# Changing a nanobody against a nucleotidyltransferase

A lone tryptophan stands out in the site considered here, a mostly helical surface of a nucleotidyltransferase where hydrophobic side chains lie among lysines and acidic residues.

Target sequence: MKEDSVYLNHILDSIKNVFSDTKNFTLEKFLGNRQVKDAVTRNVEIIGEAVKRLSKETQQDYSDVPWQKIARTRDMLIHHYFDVDDQQLWKIVEDDLPKLKVSIEKILNKNI

Starting nanobody (VHH): EVQLVESGGGLVQAGGSLRLSCVASGIDISNARLAWYRQPPGNERDWVATISPSKTGYADSVKGRFTVSRDNAKNTLYLQMNSLEPEDTATYYCWDVSGDIWGQGTLVTVSS

This is the structural model for those sequences.
């Protein structure tokens, strides 16, 4: 869907921003850098919001992506229901965003 | 310029072992987020393993059989593959996650 492409590209751009901002960072360096933590937080919020706007058809067609978990992460950051500590945010950067990037690129390329 | 060059692929019988290498140039891999992905014939790329300064991670299908490691002195990423199965047949790629650079791939064929 055309609107899905807009949201998918927002997700991809936000992931790329996180990767650029955290290049060659360790957890210790990340914990000590408020500006980078704030930037990563903002980009993760954008990702979760864009995921919530994706069509049900796209989410069903690519159901191996954990769309619901991604959207819940954004909700936690905005609503402050839980303290999202910096170590949890770093785990998202290290583990979740690389896998999501590969998945988003597959969807955008419509590759077989 | 950043380059990743995989090698070590080949034909091996089920139950056998191979060690793949990914030699990096243009980056220092000691603090990099690096991954192995594989693309079975006619399928999309699947995650295999990730290594970062803090940890390693493995897909369930390879856990206990494959080991990712790096040699910082040689600027080389390794994937040790043991107890190979026909389902492991794929082109294996290394990926510099933050730099978004993929290697050319090395073919592994596991015969029954």
């Amino acid at each position: 869907m055309k609107e899905d492409s807009v949201y998918l590209n927002h997700i991809l751009d936000s992931i790329k921003n996180v990767f650029s901002d955290t290049k060659n960072f360790t957890l210790e360096k990340f914990l000590g850098n408020r500006q980078v933590k704030d930037a990563v937080t903002r980009n993760v919020e954008i990702i979760g919001e864009a995921v919530k706007r994706l069509s049900k058809e796209t989410q069903q067609d690519y159901s191996d992506v954990p769309w619901q978990k991604i959207a819940r992460t954004r909700d936690m950051l905005i609503h402050h229901y839980f303290d999202v500590d910096d170590q949890q945010l770093w785990k998202i950067v290290e583990d979740d965003l690389p896998k999501l990037k590969v998945s988003i690129e597959k969807i955008l390329n419509k590759n077989i | 310029e950043v380059q990743l060059v995989e090698s070590g692929g080949g034909l091996v019988q089920a139950g056998g072992s191979l060690r793949l290498s990914c030699v990096a140039s243009g980056i220092d891999i000691s603090n990099a987020r690096l991954a192995w992905y594989r693309q079975p014939p006619g399928n999309e790329r699947d995650w295999v393993a990730t290594i970062s300064p803090s940890k390693t991670g493995y897909a369930d299908s390879v856990k206990g059989r494959f080991t990712v490691s790096r040699d910082n002195a040689k600027n080389t990423l390794y994937l040790q593959m043991n107890s190979l199965e026909p389902e492991d047949t794929a082109t294996y790629y290394c990926w510099d996650v933050s730099g978004d650079i993929w290697g050319q791939g090395t073919l592994v064929t596991v015969s029954s």

All structures and binding effects below were computed, and nothing was measured. Numbering runs sequentially along each chain and follows no antibody scheme. A script chose the changes, applying each set to the best nanobody so far, called the working design.

## R33H

With R33H, predicted association with the target seemed to improve. In CDR1, the arginine had hydrogen-bonded to target T22. Histidine instead rested against target E94 and hydrogen-bonded to its backbone, so a compact ring may have suited that helix better in this setting. The mutant became the working design.

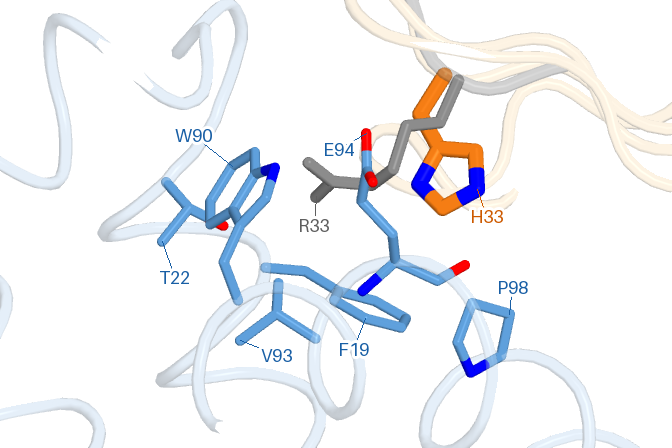
R33H with target T22, W90 and E94, the old side chain in gray, the new one in orange and target residues in blue. Throughout, dashed lines are the polar contacts of just the one model drawn; a bond that most other predictions lack is treated as absent in the text.

## K55N/V97I

Modelled binding after K55N/V97I was stronger. In CDR2, K55 gave up salt bridges to target E94 and D95, which asparagine only grazed. In CDR3, isoleucine kept valine's contacts with target F19 and P98, perhaps filling that hydrophobic patch more fully.

Binder H33 also moved its hydrogen bond to the backbone of target F25 and met target W90, while binder S52 settled against target E94. Both changes were kept, though neither can be credited alone.

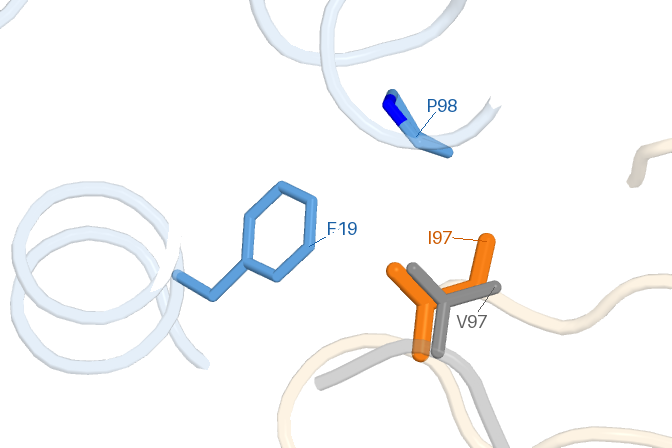
V97I beside target F19 and P98.

## N31R

For the N31R mutant, predicted binding probably deteriorated sharply. N31 in CDR1 had lain against target loop residue N24, and with arginine the nanobody could not be placed reliably. A long cation may fit poorly beside this loop. N31 stayed.

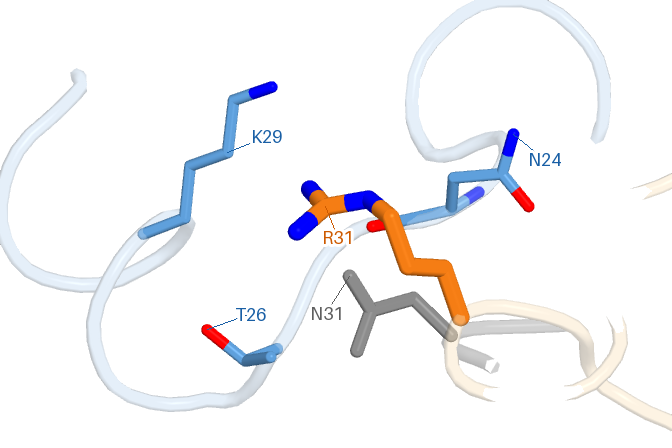
N31R laid onto the earlier pose, with target N24, T26 and K29.

## A32E/H33F/S98D

The prediction for A32E/H33F/S98D was a large loss of affinity. Binder A32 had brushed target N24, H33 had bonded to the target F25 backbone, and S98 in CDR3 had touched target K23. No dependable pose emerged. Phenylalanine cannot make histidine's hydrogen bond, and two new carboxylates could be costly to bury, but these effects could not be separated. None of the changes was kept.

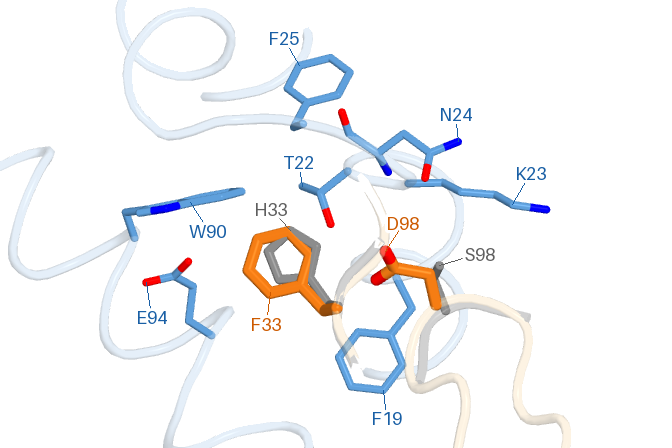
H33F and S98D laid onto the earlier pose, with target K23, F25, W90 and E94.

## N55K/S98R

The computed outcome of N55K/S98R was a large loss of binding. Binder N55 had been at the fringe of target E94 and D95, with S98 against target K23. Restoring lysine might have restored its salt bridges, but the complex was too uncertain to show any new contacts. The working design stood.

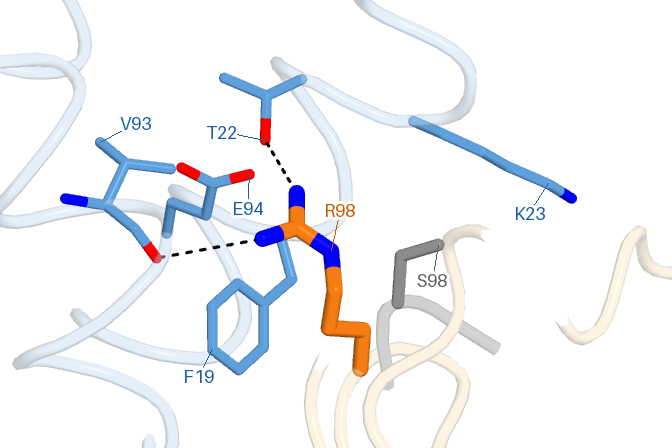
S98R with target F19, T22, K23, V93 and E94.

## H33W

H33W was predicted to be strongly unfavorable for binding. Tryptophan kept contact with target W90 and E94 and reached F19 and V93 as well, but lost the hydrogen bond to the target F25 backbone. With these neighbors, the extra hydrophobic surface apparently did not make up for that bond. H33 remained.

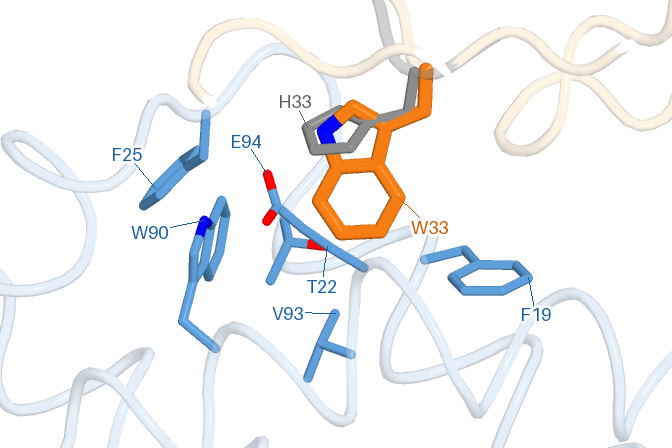
H33W among target F19, F25, W90, V93 and E94.

## D28S/N31I

With D28S/N31I, modelled association seemed to deteriorate badly. Both CDR1 residues had faced target N24, D28 only glancingly, and the mutant had no trustworthy pose. Isoleucine may be a poor partner for a polar amide, although losing the aspartate could also have mattered. The pair was dropped.

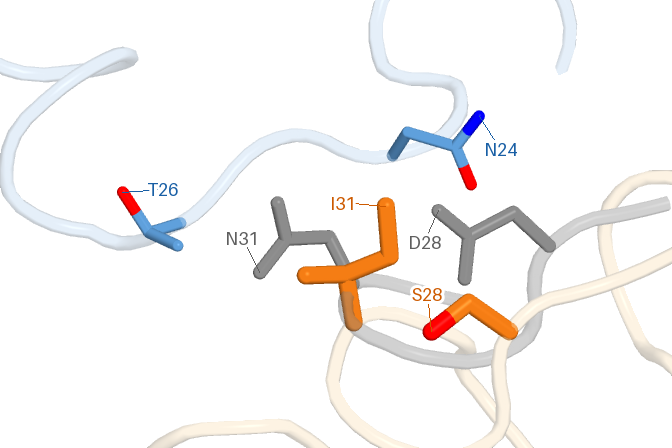
D28S and N31I near target N24 and T26.

## N55K/S98D

Predicted binding after N55K/S98D was much weaker. The charges looked complementary, since binder N55 had bordered target E94 and D95 and binder S98 had touched target K23. Yet no reliable complex formed in the model, a reminder that nearby opposite charges do not guarantee a useful salt bridge. Neither change was retained.

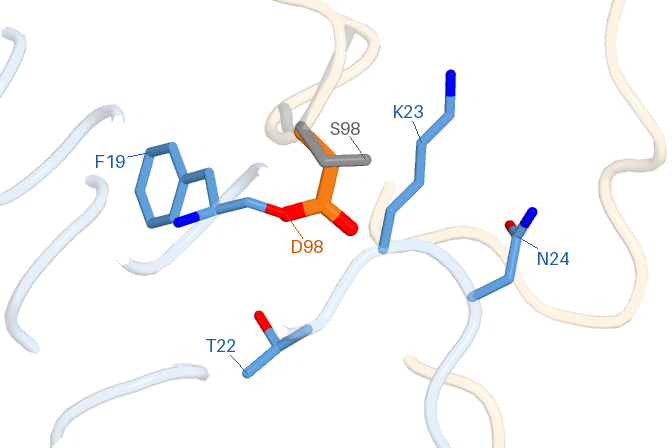
S98D laid onto the earlier pose, with target F19, T22, K23 and N24.

## S98R

For S98R alone, computed binding probably deteriorated. Where serine had touched target K23, arginine lay on target F19 and hydrogen-bonded to T22 and the V93 backbone.

The pose also shifted. Binder H33 traded target F25 and W90 for P98 and the E94 backbone, binder W95 reached target E105, and binder N31 left target N24. That rearrangement may have cost more than arginine gained, and S98 stayed.

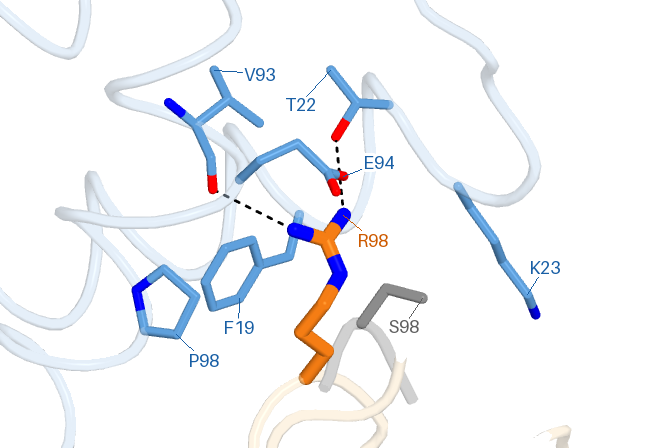
S98R with target F19, T22, K23 and V93.

## A32Y/S52Y

For A32Y/S52Y, the predicted result was a steep loss of affinity. Binder A32 had skimmed target N24, while S52 in CDR2 had hydrogen-bonded to target E94. Two aromatic rings in place of small side chains may have crowded the interface, though there was no credible pose to confirm it. The mutant was set aside.

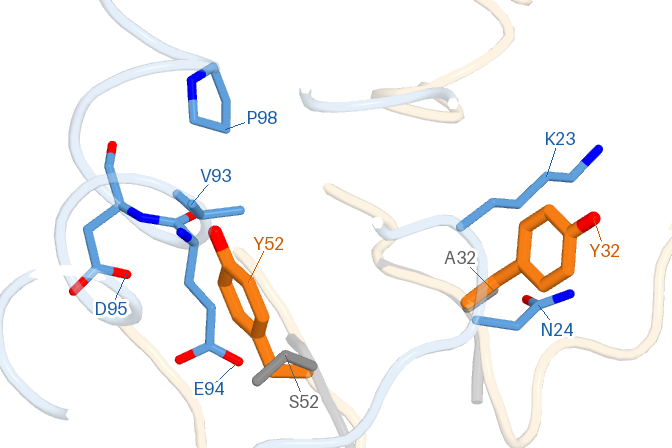
A32Y and S52Y laid onto the earlier pose, with target N24, E94 and D95.

## N31G/W95F

The modelled outcome of N31G/W95F was a major loss of binding. W95 in CDR3 had spanned target P98, K101 and V102, and binder N31 had met target N24. Both replacements offer less surface, and glycine could loosen CDR1, but the mutant's placement was too doubtful to tell which mattered. It was discarded.

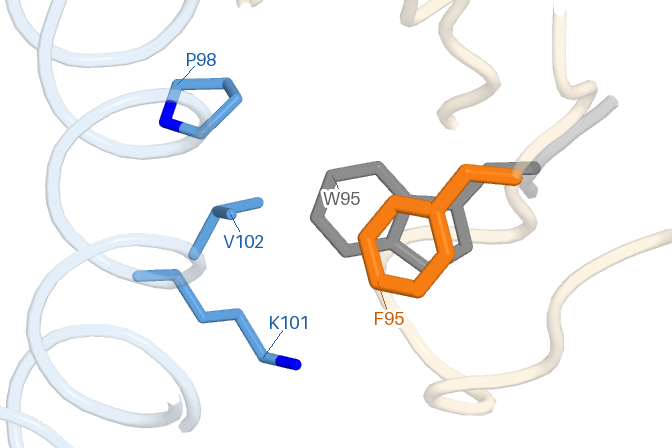
W95F beside target P98, K101 and V102.

## H33W/S52T/S98R

H33W/S52T/S98R was predicted to be strongly favorable for binding. Binder W33 lay against target W90, V93 and E94, without histidine's bond to the target F25 backbone. Binder T52 preserved serine's hydrogen bond and packing with target E94. Binder R98 stretched along target F19, T22 and K23 and hydrogen-bonded to the backbones of T22 and F25. Binder N31 and P53 lost their packing against target N24 and T26, respectively.

H33W and S98R had each lowered predicted binding alone. One reading is that arginine took over the target F25 backbone, freeing position 33 for a larger hydrophobic ring. S52T was never tried alone, so its share is unknown. All three entered the working design.

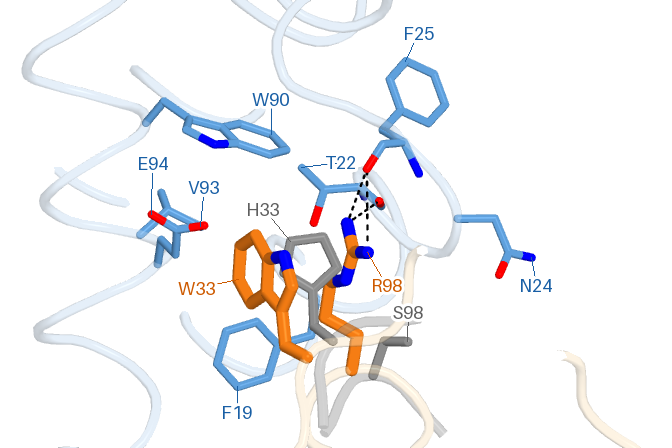
H33W and S98R with target F19, T22, F25, W90, V93 and E94.

## D28T/N31T/W33L

With D28T/N31T/W33L, predicted association seemed to fall off severely. Binder D28 had no lasting target contact, and N31 only skirted target N24 and T26. That makes the loss of W33's broad ring against target W90, V93 and E94 the likeliest cause, though the mutant gave no clear pose. The working design was unchanged.

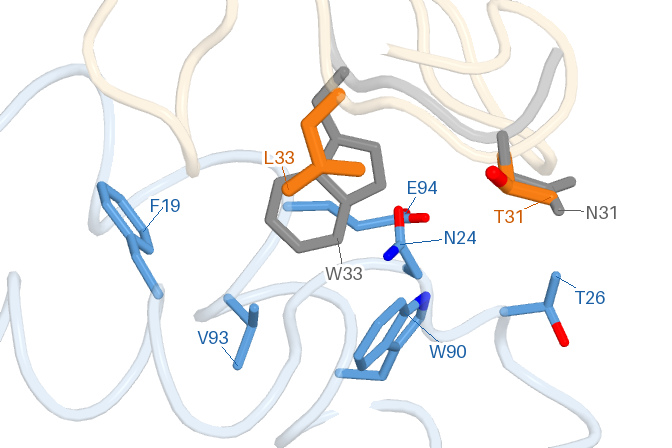
N31T and W33L with target N24, T26, W90, V93 and E94.

## I97M

Computed binding after I97M was far weaker. Isoleucine had touched both target F19 and P98, whereas methionine held only P98. Valine had also reached both, suggesting that a compact, branched side chain fits here better than a flexible, linear one. I97 was retained.

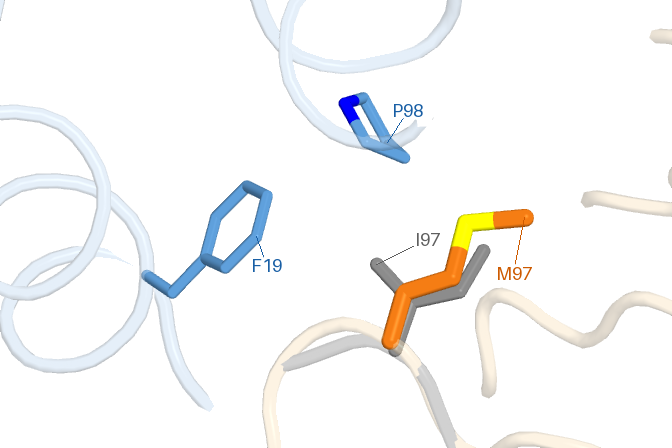
I97M beside target F19 and P98.

## S54N/I97P/D100N

For the S54N/I97P/D100N mutant, modelled binding probably deteriorated greatly. Position 54 in CDR2 exchanged its hydrogen bond to target E94 for contact with target L27. In CDR3, D100's salt bridge to target K101 became a hydrogen bond, although its like-charge approach to target E105 disappeared. Proline still touched target F19 and P98, and binder N31 gained target T26. Weaker polar contacts or proline's backbone constraint could explain the loss. Nothing was carried forward.

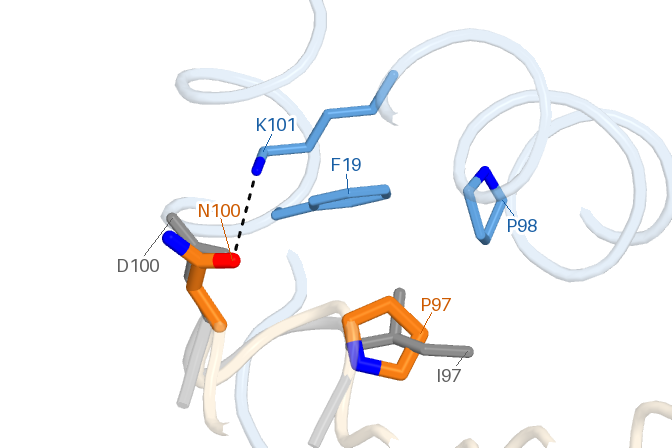
I97P and D100N with target F19, P98 and K101.

## W33Y/T52H

The prediction for W33Y/T52H was a heavy loss of affinity. Both original residues had pressed on target E94, with T52 also hydrogen-bonding to it. Tyrosine offers less ring surface than tryptophan, and histidine may be too bulky to replace a small hydroxyl residue, but the new contacts remained unresolved. The pair was rejected.

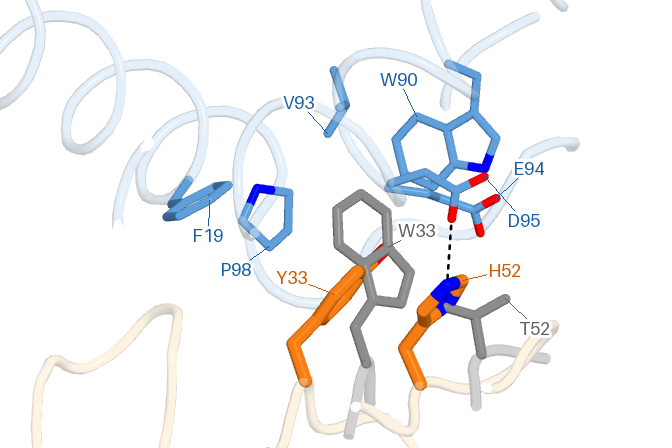
W33Y and T52H with target W90, V93, E94 and D95.

## S54R/N55Q

The expected outcome of S54R/N55Q was a large loss of binding. Binder S54 had hydrogen-bonded to target E94, while N55 had only grazed target K91, E94 and D95. No convincing pose was found. Despite its complementary charge, arginine may have been too long to reproduce serine's close contact. Neither change was adopted.

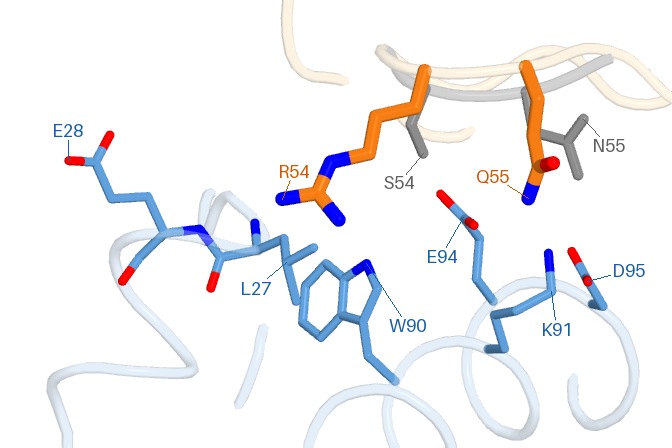
S54R and N55Q laid onto the earlier pose, with target L27, K91, E94 and D95.

## S54W/D100H

S54W/D100H was computed to be highly unfavorable for binding. It removed both the hydroxyl that bonded to target E94 and the carboxylate that paired with target K101. Either loss, or tryptophan's bulk, could explain why the mutant lacked a well-defined pose. It was not kept.

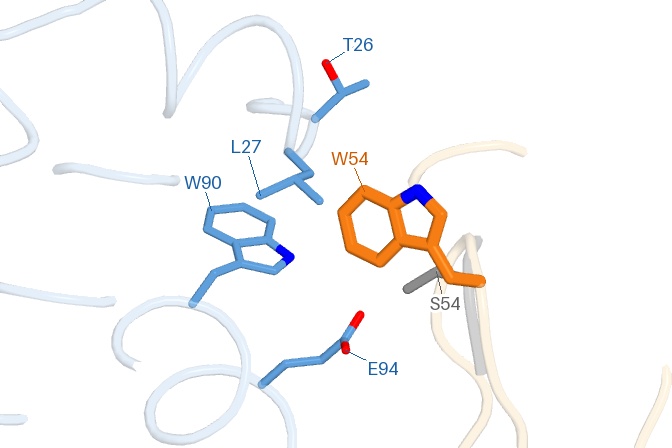
S54W laid onto the earlier pose, with target T26, L27, W90 and E94.

## The final design and what the target wants

The best design overall was the H33W/S52T/S98R mutant, which differed from the start by R33W/S52T/K55N/V97I/S98R. It had a confidently modelled interface and far better predicted binding than the starting nanobody.

Final sequence: EVQLVESGGGLVQAGGSLRLSCVASGIDISNAWLAWYRQPPGNERDWVATITPSNTGYADSVKGRFTVSRDNAKNTLYLQMNSLEPEDTATYYCWDIRGDIWGQGTLVTVSS

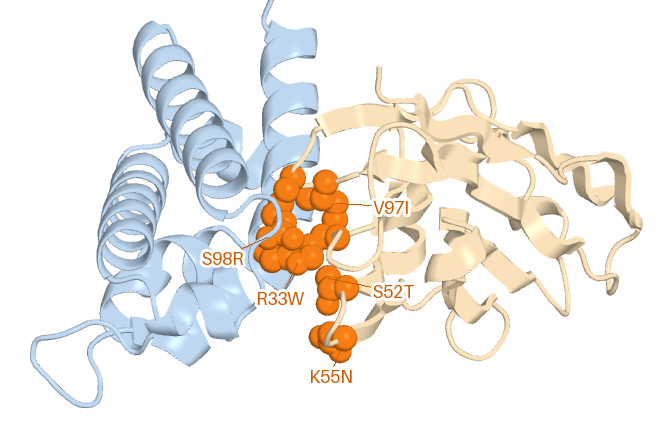
The whole final complex, with the target in pale blue, the binder in pale orange and side chains that differ from the start as orange spheres.

The predictions favor a hydrophobic center: binder W33 against target W90, V93 and E94, a branched I97 against target F19 and P98, and binder W95 across target P98, K101 and V102. Around it they favor small hydroxyl residues at binder positions 52 and 54 for target E94, an acid at 100 for target K101, and arginine at 98 for the target T22 and F25 backbones. W33 and R98 helped only when introduced together with T52, so the three are best treated as a set.

The framework extended the modelled interface, with binder Y37 and W102 on target V102, W47 on target K99, E44 paired with target K110, and the R45 backbone bonded to target K106. These positions were never varied.

The predictions argue against arginine at binder position 31 and methionine at 97. Less directly, because these changes came in groups, they also disfavor bulky residues at 32, 52 and 54, an acid at 98, smaller replacements for W33 or W95, and removing the negative charge at 100.